A protein surface that mixes greasy side chains with charges and exposed backbone poses a chemical problem: a binder has to cover the nonpolar parts while giving partners to the polar groups it hides from water. The site considered here, on a BrnT family toxin from Cyanophyceae, was such a surface, with strands bearing aromatic and aliphatic residues next to loops rich in acids. The binder was a nanobody. All structures were predicted, and every verdict on binding was computed from them rather than measured.

The target sequence was: MARSRFYLDRLKSTSNVHFPIEMKYQWDNNKATGNLRKHGIDFADAVSIFKDDLAITIFDERFEEERYVTIGIDALGRVLVVVYTVRGDEIRLISARKATRKEQQQYQEG

The starting nanobody was: QVQLQESGGGLVQAGGSLRLSCAASGNVRTISYTGWYRQAPGKEREFVAAILIGDSTYYADSVKGRFTISRDNAKNTVYLQMNSLKPEDTAVYYCASNYGLYWGQGTQVTVSS

Backbone model:
């Protein structure tokens, strides 16, 4: 829906973003700036992968802090790998980058 | 395309128990997050509990110690066991999956004095 994409495109720069679907997206602004510089991905744009019904989500057991990794396609057609934490109904983004060729194959194969 | 169906709601006296179910069906690739939310008349929808793909659970402060969320992966079903129910728990309860991408239609829970 064009209004849904427009709504997402208007939600950048704040750590307290509310969507009609009740999940709250948050991030540290310094990390978002660093991520944009390092990977070229704006966190506000990256949250659109959570609307991808073909996204793959993995629990990353390697960290003491629980981290989740979602591989999904964003509103711009890019396959991204997004790392985040979850607390209740809040998603806090840690990093977002383009998927590697192997990760794109994983996304395509299911 | 995931369809969610809640069940288990009803009328119960204060102090009683109910078990809600959220059954997921359809073309399911990953069910990453299943949350329960509730909405009482005239109030905003509020978070109740969530279970994540790694089995971590979270609860709103108002239900901690009384409600338990769990999952049966073989049935693609998430449960909310609600004990020690209070009149303020009266609401329509909704399940949502994949961080709110999919929602059920809700089940009414009414707790009488």
């Amino acid at each position: 829906m064009a209004r849904s994409r427009f709504y997402l495109d208007r939600l950048k720069s704040t750590s307290n973003v509310h969507f009609p679907i009740e999940m709250k997206y948050q991030w540290d602004n310094n990390k978002a700036t660093g991520n944009l510089r390092k990977h070229g991905i704006d966190f506000a744009d990256a949250v659109s992968i959570f609307k991808d019904d073909l996204a793959i989500t993995i629990f990353d057991e390697r960290f003491e802090e629980e981290r989740y990794v979602t591989i999904g396609i964003d509103a711009l057609g890019r396959v991204l790998v997004v790392v985040y934490t979850v607390r209740g109904d809040e998603i806090r983004l840690i990093s977002a980058r383009k998927a590697t060729r192997k990760e794109q194959q994983q996304y395509q194969e299911g | 395309q995931v369809q969610l169906q809640e069940s288990g709601g009803g009328l119960v006296q204060a102090g009683g128990s109910l078990r809600l179910s959220c059954a997921a069906s359809g073309n399911v690739r990953t069910i990453s997050y299943t949350g329960w939310y509730r909405q009482a008349p005239g109030k905003e929808r509020e978070f109740v509990a969530a279970i994540l793909i790694g089995d971590s659970t979270y609860y709103a402060d108002s239900v901690k110690g009384r409600f338990t969320i769990s999952r049966d992966n073989a049935k693609n079903t998430v449960y909310l066991q609600m004990n020690s129910l209070k009149p303020e728990d009266t609401a329509v309860y909704y399940c949502a999956s994949n961080y709110g991408l999919y929602w059920g239609q809700g089940t009414q829970v009414t707790v009488s004095s």

Residues are numbered sequentially along each chain, without an antibody numbering scheme. Mutations always refer to the binder. Each mutant was built on the reference, the best design up to that point, and compared with it.

The first mutant combined T30S and Y33V in CDR1 with Y99F in CDR3. Thr30 had rested on the target's Thr57, and Tyr33 had touched Met23 and Val86 while hydrogen bonding to the Gly88 backbone. Tyr99 had lain against the target's Met23, Phe50, Tyr84, Val86 and Ile91, with a hydrogen bond to Tyr84. With these mutations, predicted binding fell sharply, and no reliable complex emerged. Both tyrosine hydroxyls were gone, along with one ring, but the damage could not be assigned to any single change.

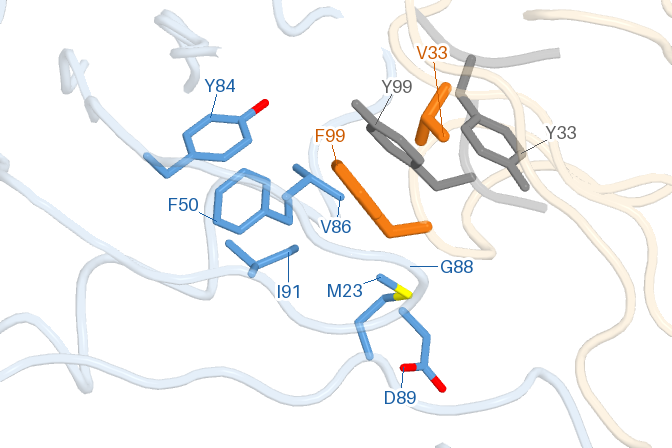
Y99F and Y33V are shown near the target's Met23, Phe50, Tyr84, Val86 and Gly88, with old side chains in gray, new ones in orange and target residues in blue. The close-ups each come from a single predicted structure, whose polar contacts are dashed; some don't hold up in repeat predictions, and the text doesn't count them.

Y102L replaced a CDR3 tyrosine that only grazed the target's Asp53. Compared with the reference, it was predicted to reduce affinity greatly, and the binder could not be placed with confidence. So slight a contact did not explain the loss; the ring may have supported the loop's shape.

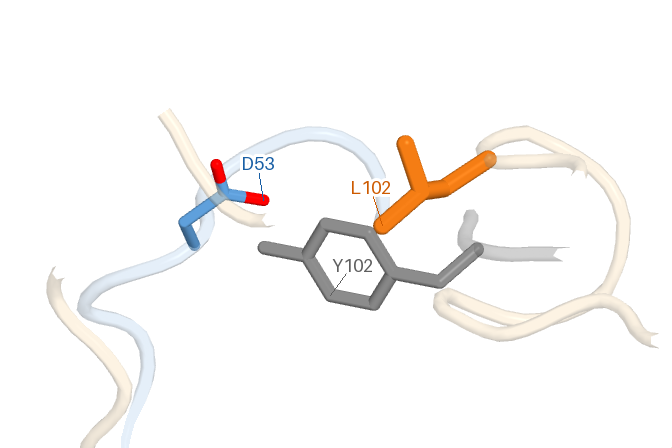
Y102L is shown beside the target's Asp53.

T30I exchanged the hydroxyl of Thr30, the CDR1 residue lying on the target's Thr57, for an ethyl group. The mutant was rated a worse binder in the prediction, and its placement was uncertain. Isoleucine keeps threonine's branched shape, so lost polarity or added bulk was the likely cause.

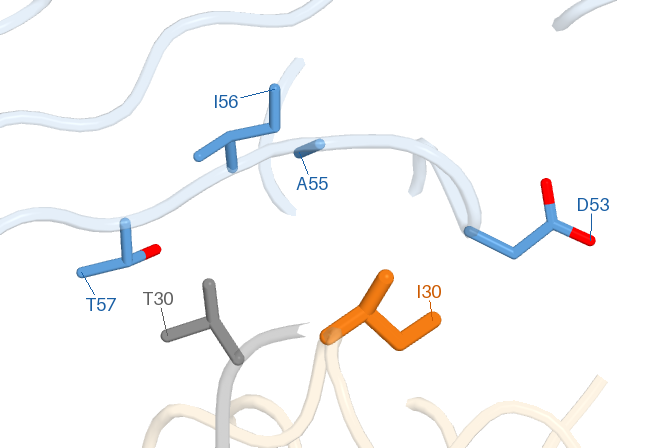
T30I is shown with the target's Asp53, Ala55, Ile56 and Thr57.

L52V shortened a CDR2 side chain that sat against the target's Tyr68 and Val86. Our calculations indicated that it favored complex formation, and it became the reference. Valine touched the same residues, so the contacts alone did not account for the gain. Perhaps a compact side chain, well suited to a strand, covered this nonpolar patch with less strain.

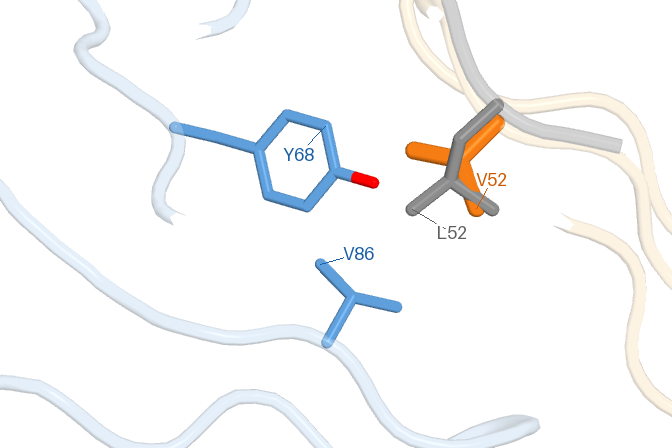
L52V is shown against the target's Tyr68 and Val86.

S32R put a long, charged side chain in CDR1 where serine had nestled against the target's Thr57. When this mutation was made, modelled binding dropped steeply, leaving no trustworthy arrangement of the two chains. Arginine probably needed more room than this spot offered.

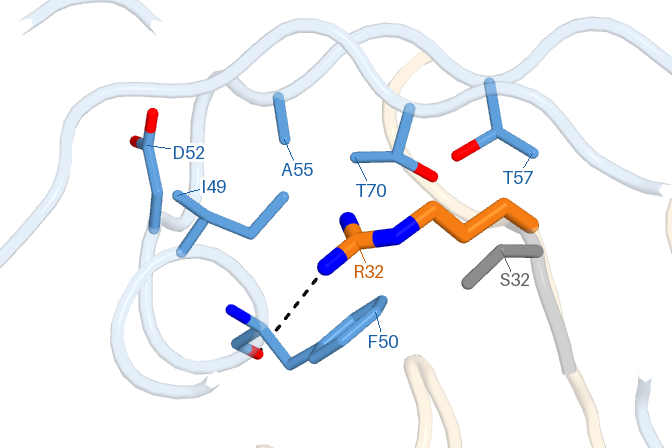
S32R is shown among the target's Phe50, Asp52, Ala55 and Thr57.

Y33W enlarged the CDR1 ring that touched the target's Met23, Val86 and Gly88 and hydrogen bonded to the Gly88 backbone. It was predicted to enhance affinity over the reference and was carried forward. Tryptophan kept Met23 and the backbone bond, and reached Asp89 in place of Val86. Elsewhere, the binder's Tyr37 gained a hydrogen bond to Asp89, Arg45 gained one to the Phe19 backbone, and Ala50 settled on Gly88, while Thr30 stopped packing against Thr57. The indole, which offers both a broad face and a hydrogen bond donor, seemed to seat the binder better on the target's Gly88 loop.

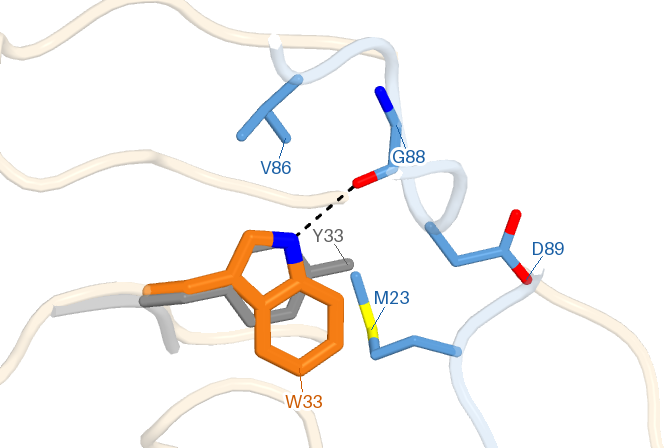
Y33W is shown with the target's Met23, Val86, Gly88 and Asp89.

Y58M changed a CDR2 tyrosine that lay across the target's Arg87 and Gly88 and hydrogen bonded to the Val86 backbone. The prediction marked it as a much poorer binder, with no dependable complex. Methionine cannot donate a hydrogen bond from its side chain, which may have left the target's backbone without a partner.

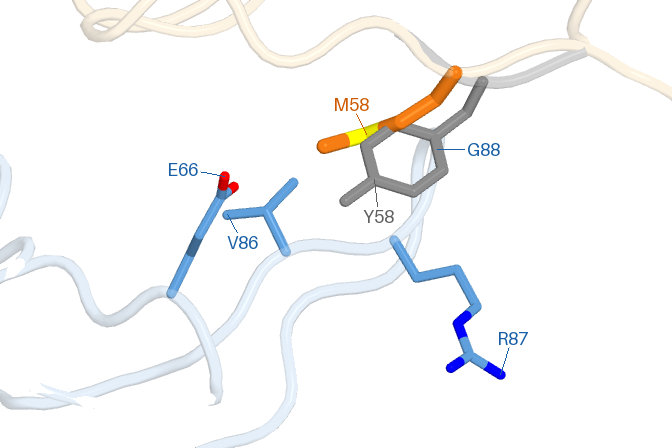
Y58M is shown near the target's Glu66, Val86, Arg87 and Gly88.

S32N, A96W and Y99L came together. Ser32 had contacted the target's Thr57, Ala96 in CDR3 had only brushed Ile21, and Tyr99 had occupied the hydrophobic patch around Phe50 and Tyr84. The calculations indicated that the combination strongly disfavored complex formation, and they settled on no credible structure. Losing the tyrosine was a plausible cause, but so was crowding by either enlarged residue.

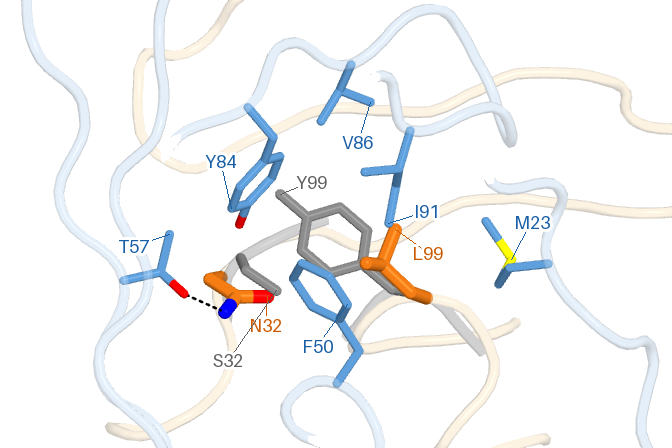
Y99L and S32N are shown with the target's Met23, Phe50, Thr57, Tyr84, Val86 and Ile91.

T30Y altered a threonine that by now hydrogen bonded to the backbone of the target's Thr57. With tyrosine there, expected binding went down a long way. The ring lay on the target's Leu54 and Ile56, while the binder's Arg29 lost its hold on Leu54 and the Tyr107 backbone. As with isoleucine, a larger residue seemed a poor substitute for a small polar one close to the target's strand.

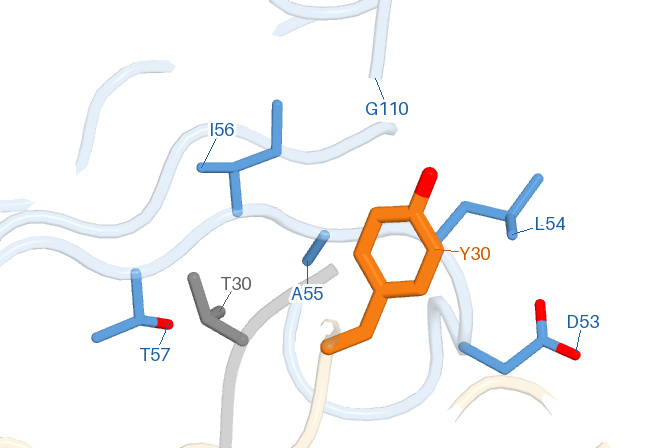
T30Y is shown with the target's Leu54, Ile56 and Thr57.

S56Y replaced a CDR2 serine that hydrogen bonded to the target's Glu66. Relative to the reference, it was predicted to weaken affinity severely. Tyrosine lay against Phe59 and Glu66 without making that bond. The binder's Ile53 backbone and Tyr102 gained hydrogen bonds to Tyr68 and Asp53, respectively, while Arg29 let go of Leu54 and Tyr107. Covering a carboxylate while removing its partner may have outweighed the new contacts.

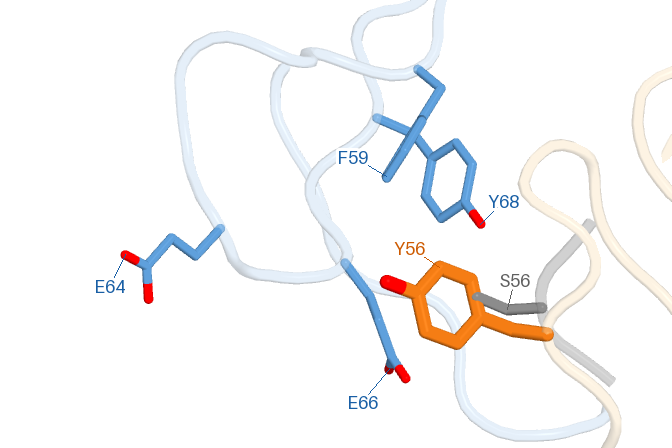
S56Y is shown with the target's Phe59, Glu64, Glu66 and Tyr68.

W33S removed the indole that touched the target's Met23 and Asp89 and bonded to the Gly88 backbone. This mutant was judged a far weaker binder in the modelling, which found no convincing way to dock it. Serine can donate a hydrogen bond, but presumably lacked the reach and surface of an aromatic ring.

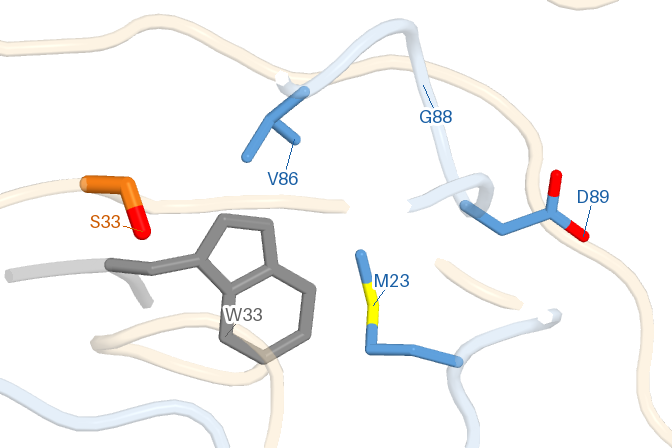
W33S is shown near the target's Met23, Val86, Gly88 and Asp89.

The next mutant carried S32R, Y58R and G100T. Ser32 had met the target's Thr57, Tyr58 had engaged Val86 through Gly88, and Gly100 in CDR3 had scarcely reached Ile21. Our calculations weighed heavily against complex formation and left the binding mode unresolved. S32R had already been damaging alone, so little could be learned about the other two, although arginine at 58 risked repulsion from the target's Arg87.

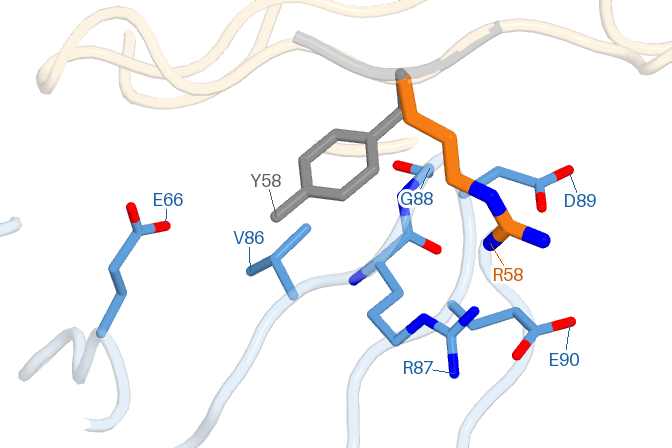
Y58R is shown near the target's Glu66, Val86, Arg87 and Gly88, with the mutant laid onto the earlier design's pose.

G100L added a side chain to that same glycine at the fringe of the target's Ile21. With this mutation, predicted binding went up, and the mutant became the reference. Leucine rested on Ile21, Glu22 and Met23, though the binder's Arg45 lost its bond to the Phe19 backbone. The gain probably came from burying nonpolar surface that glycine had left uncovered.

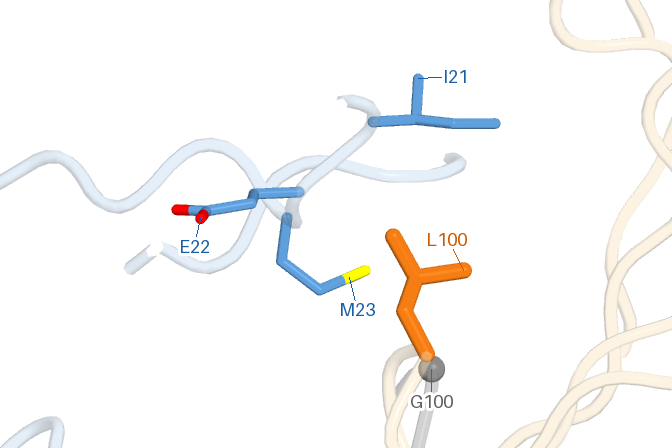
G100L is shown against the target's Ile21, Glu22 and Met23.

S32A took the hydroxyl off the serine beside the target's Thr57. It was predicted to lower affinity relative to the reference. Alanine still touched Thr57, so the contacts offered no explanation; the hydroxyl may have helped to organize CDR1 or nearby water.

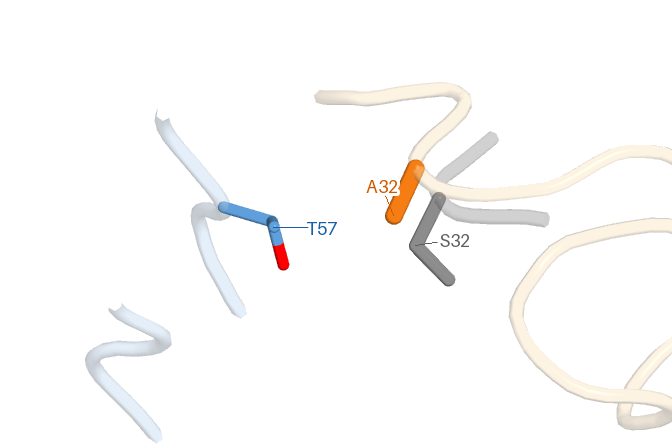
S32A is shown beside the target's Thr57.

S32A then appeared alongside G54P and Y58N, both in CDR2. Ser32 had leaned on the target's Thr57, Gly54 had only skimmed Phe59 and Tyr68, and Tyr58 had covered Arg87 and Gly88 while bonding to the Val86 backbone. The prediction rated this mutant a better binder, and all three mutations were carried forward. Ala32 stayed on Thr57, Pro54 lay against Phe59, and Asn58 kept the packing of tyrosine but bonded to the Gly88 backbone instead.

Proline may have stiffened the loop, and asparagine supplied a donor that methionine had lacked. Since S32A alone had been unfavorable, the gain probably involved one or both of these, but neither was isolated. The binder's Ile53 backbone also bonded to Tyr68, Tyr102 bonded to and packed against Asp53, and Arg29 released Leu54 and Tyr107. Much the same shift had accompanied S56Y, so it evidently did not decide the outcome by itself.

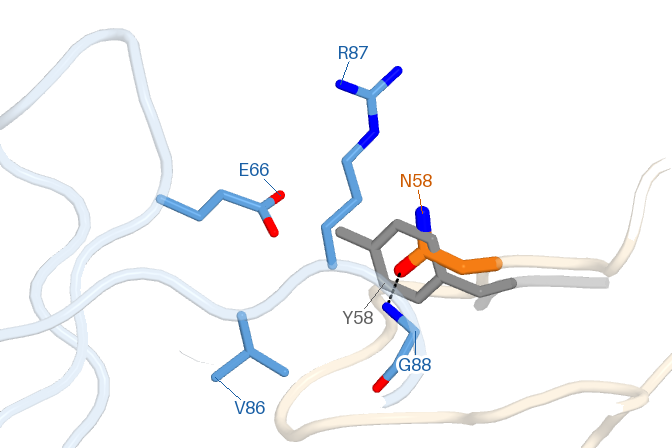
Y58N is shown with the target's Glu66, Val86, Arg87 and Gly88.

Another mutant joined N27G, P54T and Y99L. Asn27 in CDR1 had lightly touched the target's Asp53 and Leu54, Pro54 had rested on Phe59, and Tyr99 had filled the patch around Phe50 and Tyr84. Our calculations indicated that complex formation was much less favorable, and they yielded no reliable structure. Added loop flexibility, loss of the tyrosine, or both could have been responsible.

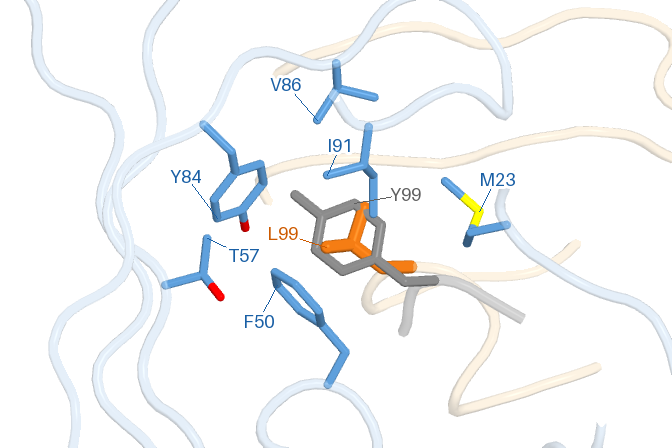
Y99L is shown with the target's Met23, Phe50, Tyr84, Val86 and Ile91.

The best design overall therefore carried S32A, Y33W, L52V, G54P, Y58N and G100L. It was predicted to bind far better than the starting nanobody, with a confidently modelled interface.

Its sequence was: QVQLQESGGGLVQAGGSLRLSCAASGNVRTIAWTGWYRQAPGKEREFVAAIVIPDSTNYADSVKGRFTISRDNAKNTVYLQMNSLKPEDTAVYYCASNYLLYWGQGTQVTVSS

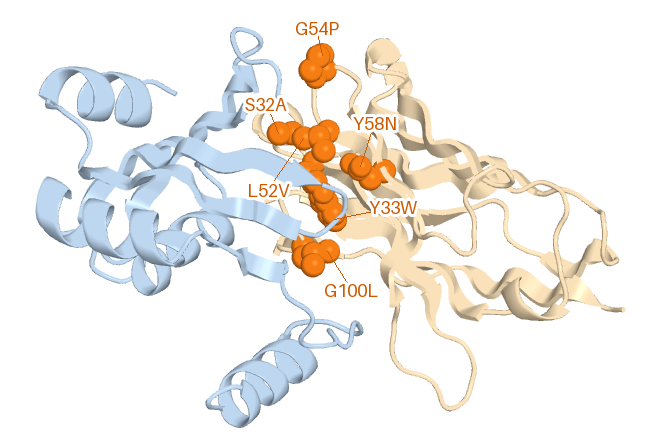
The whole final complex is shown with the target in pale blue, the binder in pale orange and the side chains that differ from the start as orange spheres.

Taken together, the predictions favored nonpolar cover for the target's hydrophobic patches: a large aromatic donor at binder position 33 between Met23 and the Gly88 loop, a compact valine at 52 on Tyr68 and Val86, and leucine at 100 along Ile21 to Met23. Tyr99 sat at the heart of the interface, and every mutant lacking it fared badly, although it was never changed alone.

At the polar positions, the predictions favored Ser56 for the target's Glu66, tyrosine at 102 near Asp53, and a backbone hydrogen bond partner at 58, either tyrosine or, in the combination that included Pro54, asparagine. Near the target's Thr57 they favored small residues, threonine at 30 and serine or alanine at 32, with serine ahead in the direct comparison. The changes to avoid were bulk at 30, 32 or 56, a small residue at 33, methionine at 58 and leucine at 102.